# Designing a nanobody against a Roadblock/LAMTOR2 protein

The target was a Roadblock/LAMTOR2 domain-containing protein from Chlorobiales.

Target sequence: MRNFSEVISLFRGLPSVEGVLLIDSDGLTLVSSFSDKDAHIALSPTFHLLLDGMFKTLETIGESANQVCIVQDARVIFAIPVYDLILVVYSQKQYLAELQAKLHDTAAILQAIAKPNFQTT

Starting nanobody, numbered sequentially along the chain: QVQLQESGGGLVQPGGSLRLSCAASGSSVSRYPIGWYRQAPGKQRELVAAIYVYGSTEYADSVKGRFTISRDNAKNTVYLQMNSLKPEDTAVYYCTAQSRARNVEYWGQGTQVTVSS

The two are predicted to dock like this:
Amino acid sequence: MRNFSEVISLFRGLPSVEGVLLIDSDGLTLVSSFSDKDAHIALSPTFHLLLDGMFKTLETIGESANQVCIVQDARVIFAIPVYDLILVVYSQKQYLAELQAKLHDTAAILQAIAKPNFQTT
Amino acid sequence: QVQLQESGGGLVQPGGSLRLSCAASGSSVSRYPIGWYRQAPGKQRELVAAIYVYGSTEYADSVKGRFTISRDNAKNTVYLQMNSLKPEDTAVYYCTAQSRARNVEYWGQGTQVTVSS
């Protein structure tokens, strides 16, 4: 797989998924499943700063997280860091277990695409 | 534009230790994957260690357990702690900041490490 936009198609079989974003460490959106008229709601710079800050703050106190979950009345928002990217997924609560398996598989695919071009030999 | 400057190289006996520093200017080290490469004369450059934006790390098999990469965001600096040094660790060590998603690649000028009795 060579295309970040294919990450959206990985969630196509999960009707509980309401949105998928891929953002970089500067807050630039690389991929969004939202329409243009809804994009500003999901792409807040303040929301990116919150996500970026949570992972970096954990690092400064000697802790880590490979996933953050924000639980709301009717939905959940998952954030998964991958190298210099954050995968963000918006979902209805009722499919949490099925969603976790898909998040894990998607993160592995993103790792293969987004790995910096460091030589390993 | 990011500028990287390595320091801390030198001559050390086998079994000794050195700490390399990679000081950045023009942007924060916290925004980029940072790697240390090394190149011995007549050999290809090889990745030694990498630290990613959200804290994960990677090491070449030849240095696992002996080298540790770390980051100090307040000093805008990435470190490579090198312990139990061997003659085969002799090389010029380069710091690099790279992002495949942003299609950028920045390199320092290198610092020499020589491990010899």
């Amino acid at each position: 797989m060579r295309n970040f936009s294919e990450v959206i198609s990985l969630f196509r079989g999960l009707p509980s998924v309401e949105g998928v974003l891929l953002i970089d460490s500067d807050g630039l959106t690389l991929v969004s499943s939202f329409s243009d008229k809804d994009a500003h709601i999901a792409l807040s710079p303040t929301f990116h700063l919150l996500l970026d800050g949570m992972f970096k703050t954990l690092e400064t106190i000697g802790e880590s997280a490979n996933q953050v979950c924000i639980v709301q009345d009717a939905r959940v928002i998952f954030a998964i860091p991958v190298y210099d990217l954050i995968l963000v997924v918006y979902s209805q609560k009722q499919y949490l277990a099925e969603l976790q398996a898909k998040l894990h598989d998607t993160a592995a695919i993103l790792q293969a695409i987004a790995k910096p071009n460091f030589q390993t030999t | 534009q990011v500028q990287l400057q390595e320091s801390g190289g030198g001559l050390v006996q086998p079994g000794g230790s050195l700490r390399l520093s990679c000081a950045a200017s023009g942007s924060s080290v916290s925004r980029y994957p940072i790697g240390w490469y090394r190149q011995a004369p007549g050999k290809q450059r090889e990745l030694v260690a990498a630290i990613y934006v959200y804290g994960s790390t990677e090491y070449a098999d030849s240095v696992k357990g002996r080298f540790t990469i770390s980051r100090d965001n307040a000093k805008n600096t990435v470190y490579l702690q090198m312990n139990s040094l061997k003659p085969e660790d002799t090389a010029v060590y380069y710091c690099t900041a790279q992002s495949r998603a942003r299609n950028v690649e920045y390199w320092g000028q290198g610092t020499q490490v020589t491990v010899s009795s």

All structures and effects here were computed, not measured, with each outcome resting on how a predicted interface was rated.

1. The first round paired Y52G and Y54W in the binder's CDR2, and the modelled interaction stayed about the same. Y52 had rested against target Y83, P116 and F118, whereas glycine only grazed Y83. Tryptophan kept Y54's hydrogen bond to target D52 and most of its packing, including F55, P81 and I86, while also reaching S25 and L85. The two effects may have offset each other. The starting design remained the running best.

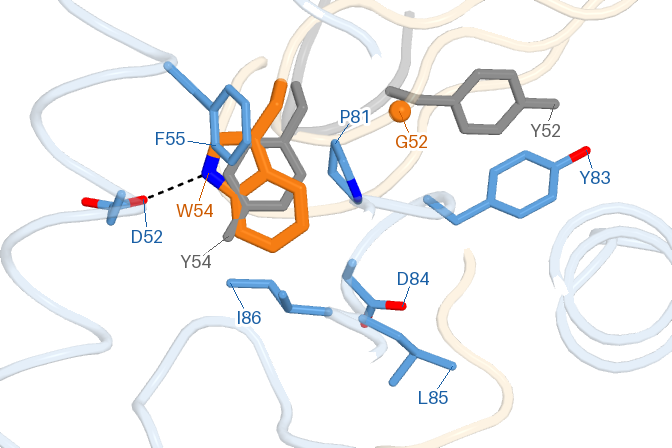
Y52G and Y54W near target D52, F55, P81 and Y83, with old side chains in gray, new ones in orange and target residues in blue. These views use one predicted model apiece and draw its polar contacts as dashes; some don't hold up in repeat predictions, and the text doesn't count them.

2. Y54H weakened the modelled interaction. Histidine still packed against target F55, P81 and I86 and made a hydrogen bond to the backbone of Y83, but it lost touch with target D52 and K56. The smaller, more polar ring probably spanned this largely hydrophobic site less well.

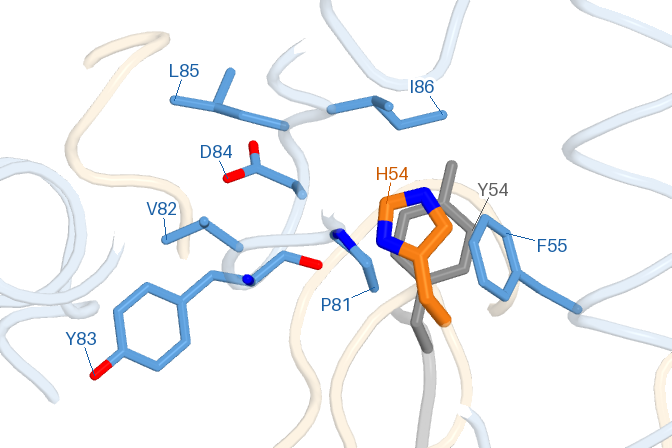
Y54H beside target F55, P81, Y83 and I86.

3. With Y52S and Y54S together, the modelled interaction became much weaker. The variant could not be placed on the target with confidence, so its contacts are unknown. Serine offers little of tyrosine's packing surface, a likely cause, though the blame cannot be divided between the positions.

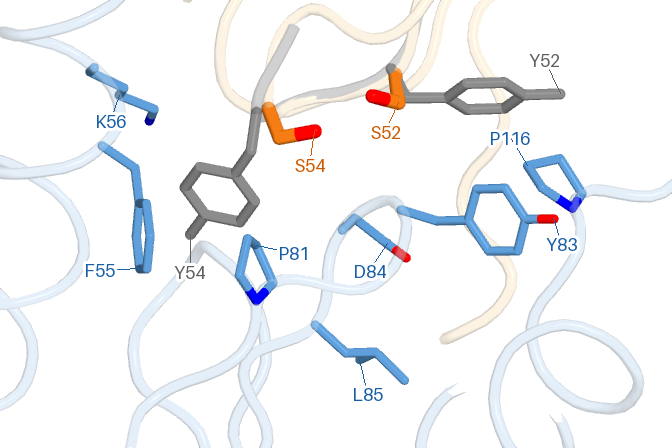
Y52S and Y54S laid onto the earlier pose, near target F55, Y83 and P116.

4. Combining Y54S with R102V in CDR3 also made the modelled interaction far weaker. Again there was no reliable pose. Besides losing the ring at 54, the binder gave up an arginine that had formed salt bridges with target D26 and D84, which valine cannot do. Either loss could have contributed.

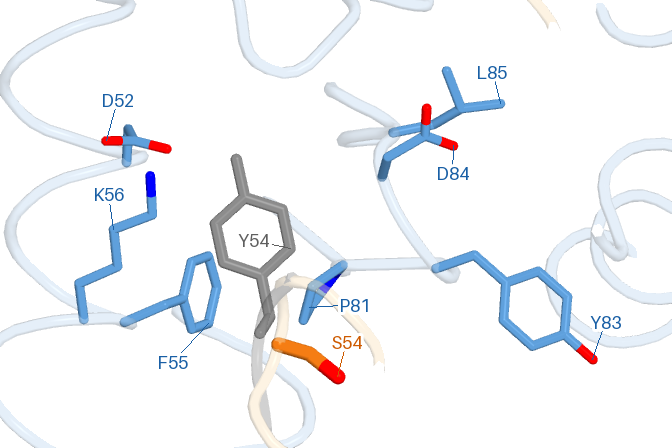
Y54S laid onto the earlier pose, near target D52, F55 and P81.

5. Y52L gave a weaker modelled interaction. Leucine held on to target Y83 but not P116 or F118, and binder P33 lost those same two partners. A branched side chain may fit here less well than a flat ring, although round 1 had tolerated glycine when it came with Y54W.

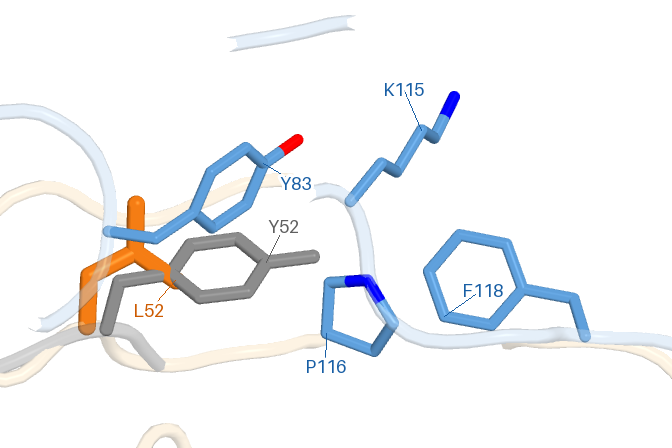
Y52L beside target Y83, P116 and F118.

6. I34F, at the edge of CDR1, left the modelled interaction essentially unchanged. Both isoleucine and phenylalanine only brushed target F118, so the added bulk found nothing new to cover.

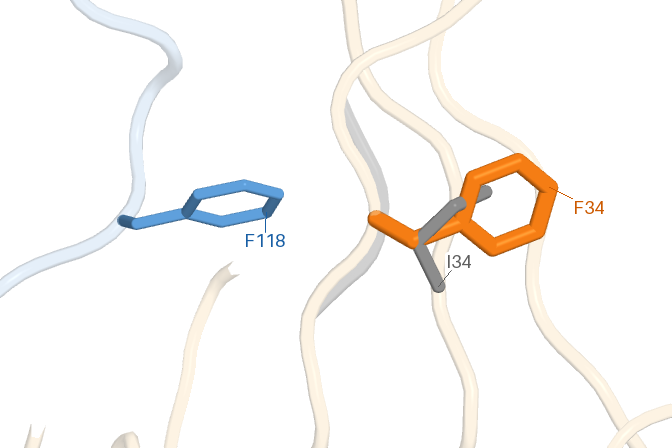
I34F near target F118.

7. The modelled interaction held steady with A50M in CDR2. Alanine had sat against target F118, while methionine made no lasting contact, and binder P33, L47 and Y52 also lost their packing with F118. The contacts do not explain why this cost so little.

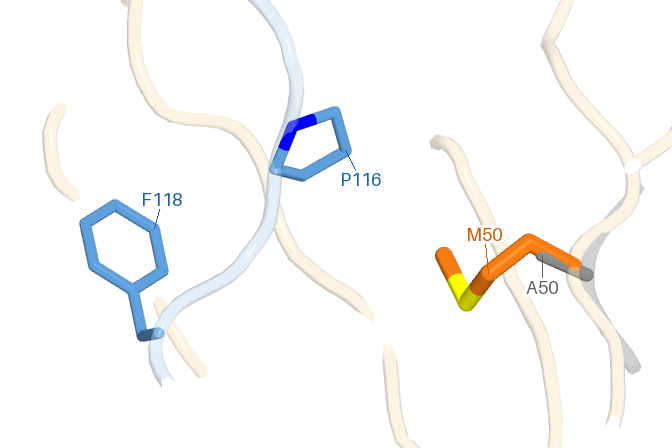
A50M near target P116 and F118.

8. G55A in CDR2 made no real difference to the modelled interaction. The new methyl group turned a glancing contact with target E59 into packing, but a small nonpolar group probably gains little against a charged side chain.

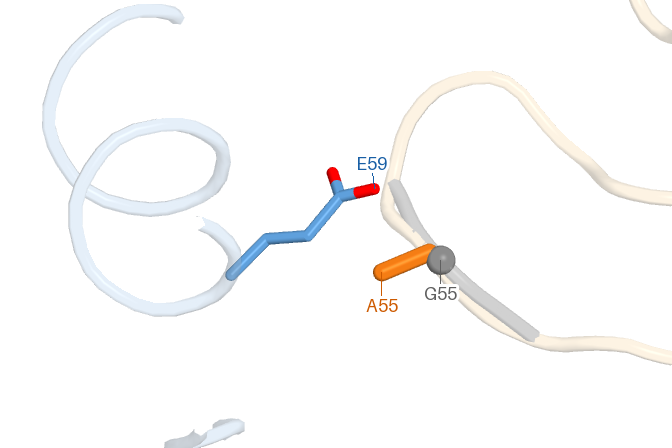
G55A beside target E59.

9. Two CDR3 mutations, R102Y and E105Q, strengthened the modelled interaction. Tyrosine gave up the arginine's salt bridges to target D26 and D84 and found no steady partner. Glutamine, replacing a glutamate with no stable contact, packed against target F118 and Q119 and hydrogen-bonded to the Q119 backbone. A neutral amide may suit this stretch near the target's C-terminus better than an acid, but neither mutation was tested alone. Both were carried into the new running best.

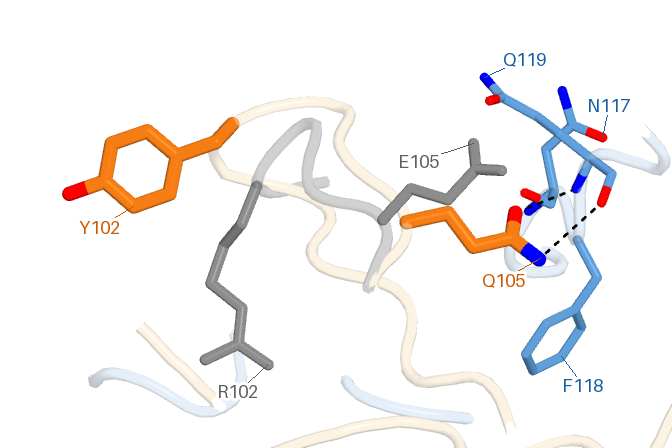
R102Y and E105Q, with the old binder laid onto the new pose, and target N117, F118 and Q119.

10. After R31K in CDR1, the modelled interaction was about as strong as before. Lysine kept the backbone hydrogen bond to target S25 but lost the salt bridge to D26, suggesting that this charge pair contributed little.

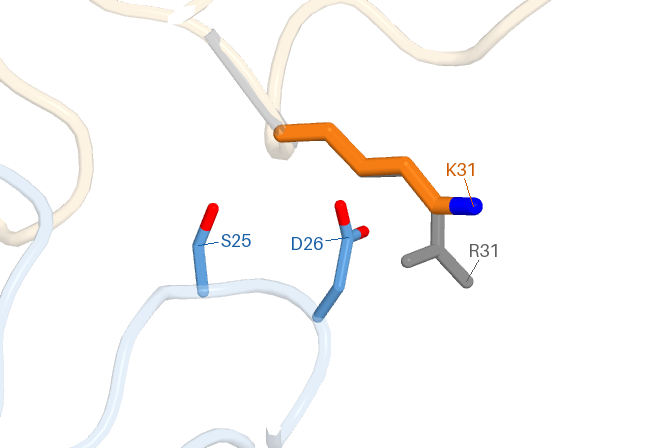
R31K near target S25 and D26.

11. S30D in CDR1 and R100S in CDR3 together left the modelled interaction weaker. Aspartate added a salt bridge to target K56. In the running best, R100 had formed a salt bridge with target D84 and packed against D84 and L85. Serine replaced those contacts with hydrogen bonds to target R2 and D84, while binder P33 and A50 lost their packing with target F118. Losing a long, positive side chain beside D84 is a plausible cause, though the mutations were not separated.

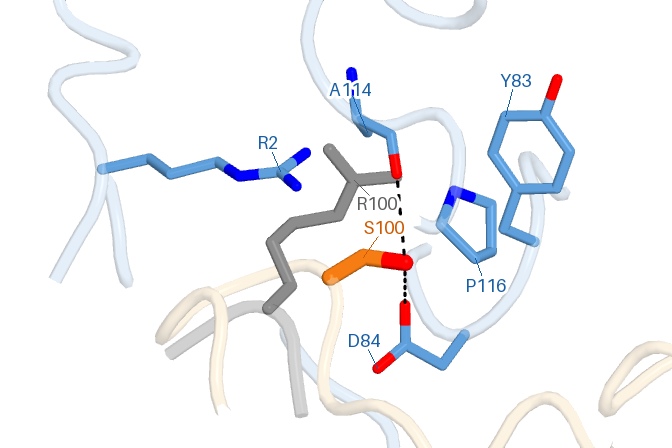
R100S, with the old binder laid onto the new pose, near target R2, D84 and A114.

12. The modelled interaction weakened sharply with Y54I, and no trustworthy pose emerged. Tyrosine had packed against target F55, P81 and I86 while hydrogen-bonding to D52. Isoleucine is shorter and has no polar tip, so hydrophobic character alone appears insufficient here.

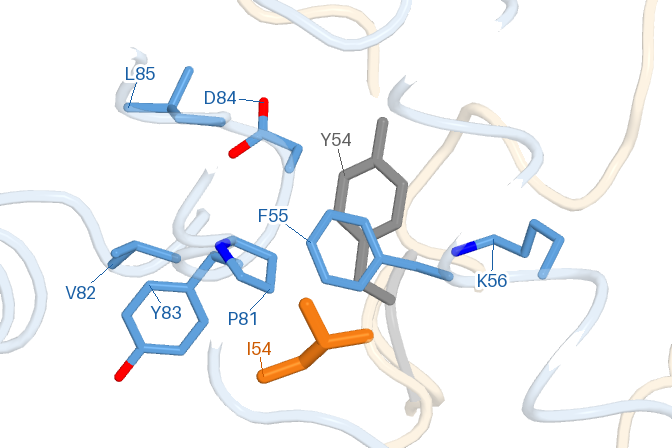
Y54I near target F55, P81 and D84.

13. Q98L in CDR3 made the modelled interaction stronger. Glutamine had packed against target F118, and leucine covered both F118 and P116. Binder framework residue L47 also regained contact with F118. A nonpolar side chain plausibly suited these two rings in this design, and L98 joined the running best.

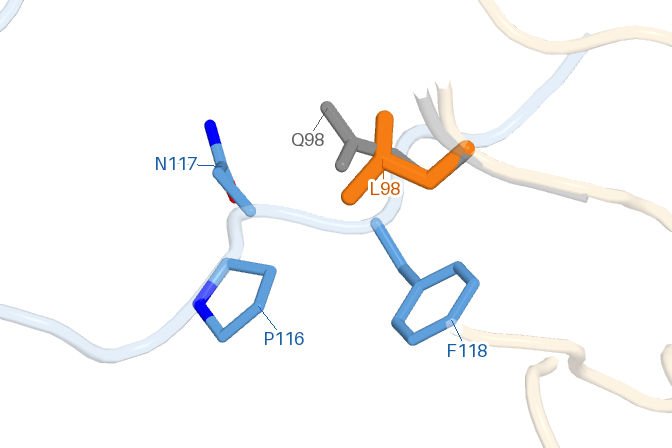
Q98L beside target P116 and F118.

14. Y54W, this time alone, produced a much weaker modelled interaction. Tryptophan packed against the same target residues as tyrosine, but traded hydrogen bonds with target D52 and the Y83 backbone for one with the L85 backbone. Binder S30 also lost its backbone hydrogen bond to target K56. In round 1, tryptophan had kept the D52 bond, so its fit may depend on its surroundings, perhaps on the room left by glycine at binder position 52.

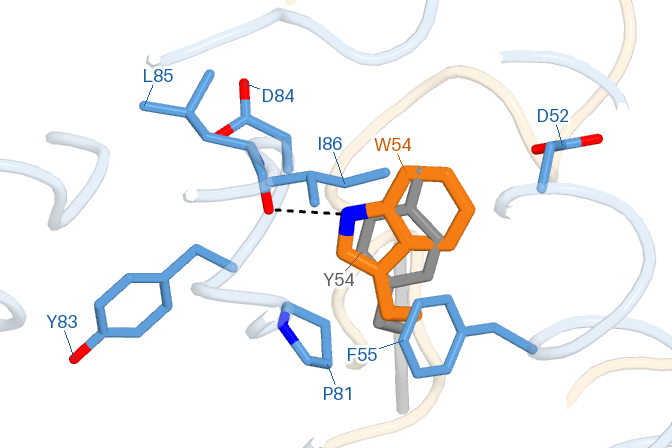
Y54W among target D52, F55, Y83 and L85.

15. R31G had no appreciable effect on the modelled interaction. Glycine lost both the salt bridge to target D26 and the backbone hydrogen bond to S25, and only skimmed the surface. As in round 10, binder R31 looked dispensable.

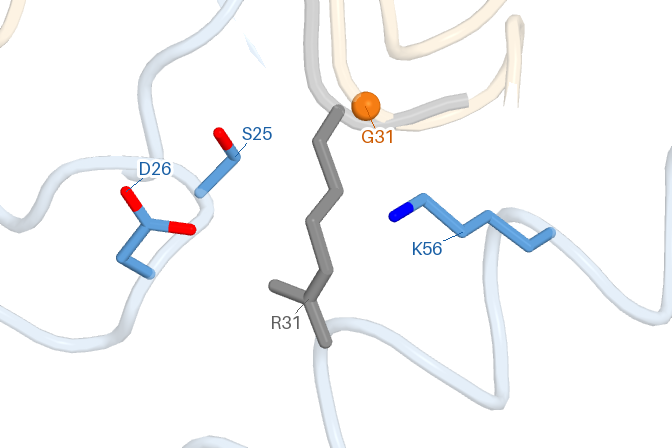
R31G near target S25, D26 and K56.

16. With P33N in CDR1, the modelled interaction grew stronger. Proline had packed against target D84, P116 and F118. Asparagine let go of P116 but kept the others and added a hydrogen bond to D84, which proline cannot donate. Binder Y102 also gained a hydrogen bond to target D26. Giving the D84 carboxylate a polar partner probably helped, and N33 was carried forward.

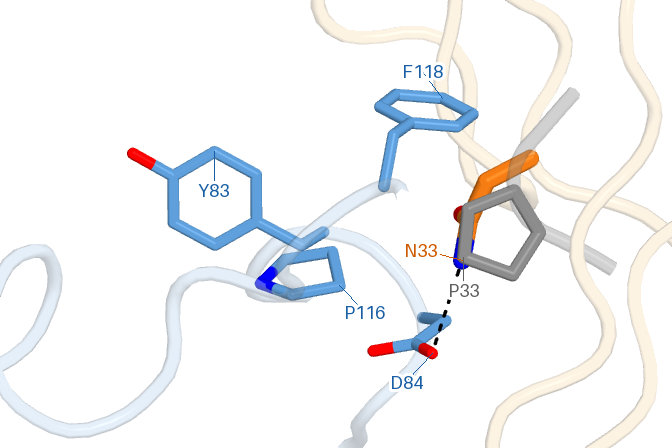
P33N beside target D84, P116 and F118.

17. The reversion L98Q left the modelled interaction about level. With N33 present, leucine had been packing only against target F118. Glutamine did the same and added a hydrogen bond to the backbone of target N117. Leucine's earlier advantage may therefore have depended on reaching P116, but it stayed in the running best.

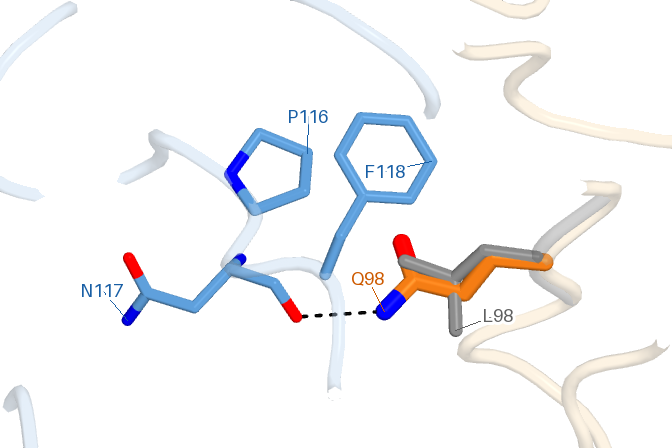
L98Q near target P116, N117 and F118.

18. G55H neither strengthened nor weakened the modelled interaction noticeably. Like alanine before it, histidine packed against target E59 without forming a hydrogen bond or salt bridge, suggesting a tolerant spot at the rim.

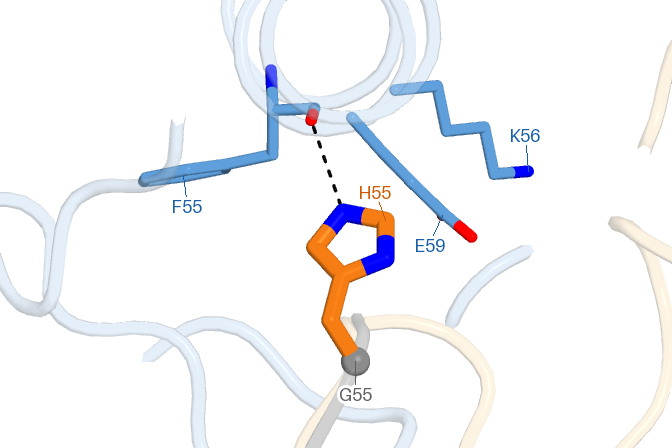
G55H near target F55, K56 and E59.

19. With L98M, the modelled interaction was much the same. Methionine kept the packing against target F118 and reached P116 as well, so touching P116 was not by itself enough for a gain. Leucine was retained.

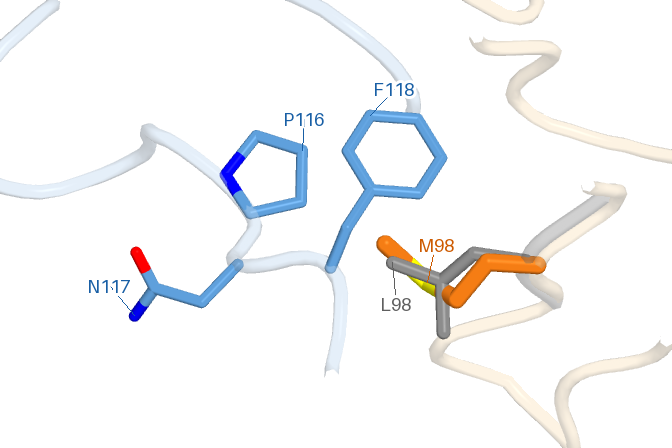
L98M beside target P116 and F118.

The best design overall came from round 16 and carried P33N, Q98L, R102Y and E105Q. Its modelled interaction was far stronger than that of the starting nanobody, and its interface was predicted with confidence.

Final sequence: QVQLQESGGGLVQPGGSLRLSCAASGSSVSRYNIGWYRQAPGKQRELVAAIYVYGSTEYADSVKGRFTISRDNAKNTVYLQMNSLKPEDTAVYYCTALSRAYNVQYWGQGTQVTVSS

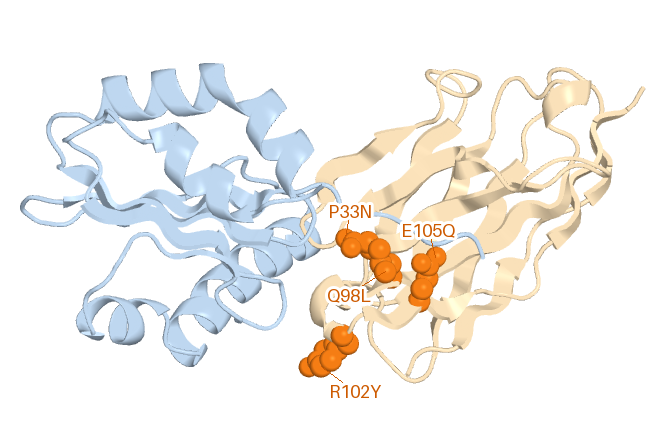
The final complex, with the target in pale blue, the binder in pale orange and the side chains that differ from the start as orange spheres.

The predictions favor, above all, tyrosine at binder position 54. Its ring lies against target F55, P81, L85 and I86, and it hydrogen-bonds to target D52. Every lone replacement weakened the modelled interaction, whether smaller, larger or aliphatic. Tyrosine is also the safer choice at binder position 52, against target Y83 and P116.

They also favor surrounding target F118, as binder N33, Y37, A50, T96, L98 and Q105 did in the final design. Position 98 accepted leucine, methionine or glutamine once N33 was present. A neutral amide at 105 was favored together with tyrosine at 102. Target D84 appears to want hydrogen-bond donors and positive charge, supplied by binder N33 and R100. Binder E58 and R71 formed salt bridges with target K115 and E59, but were never varied.

The changes to avoid are replacing binder Y54, putting leucine at 52, and pairing S30D with R100S. The substitutions tried at binder positions 31, 34, 50 and 55 brought little predicted gain or loss.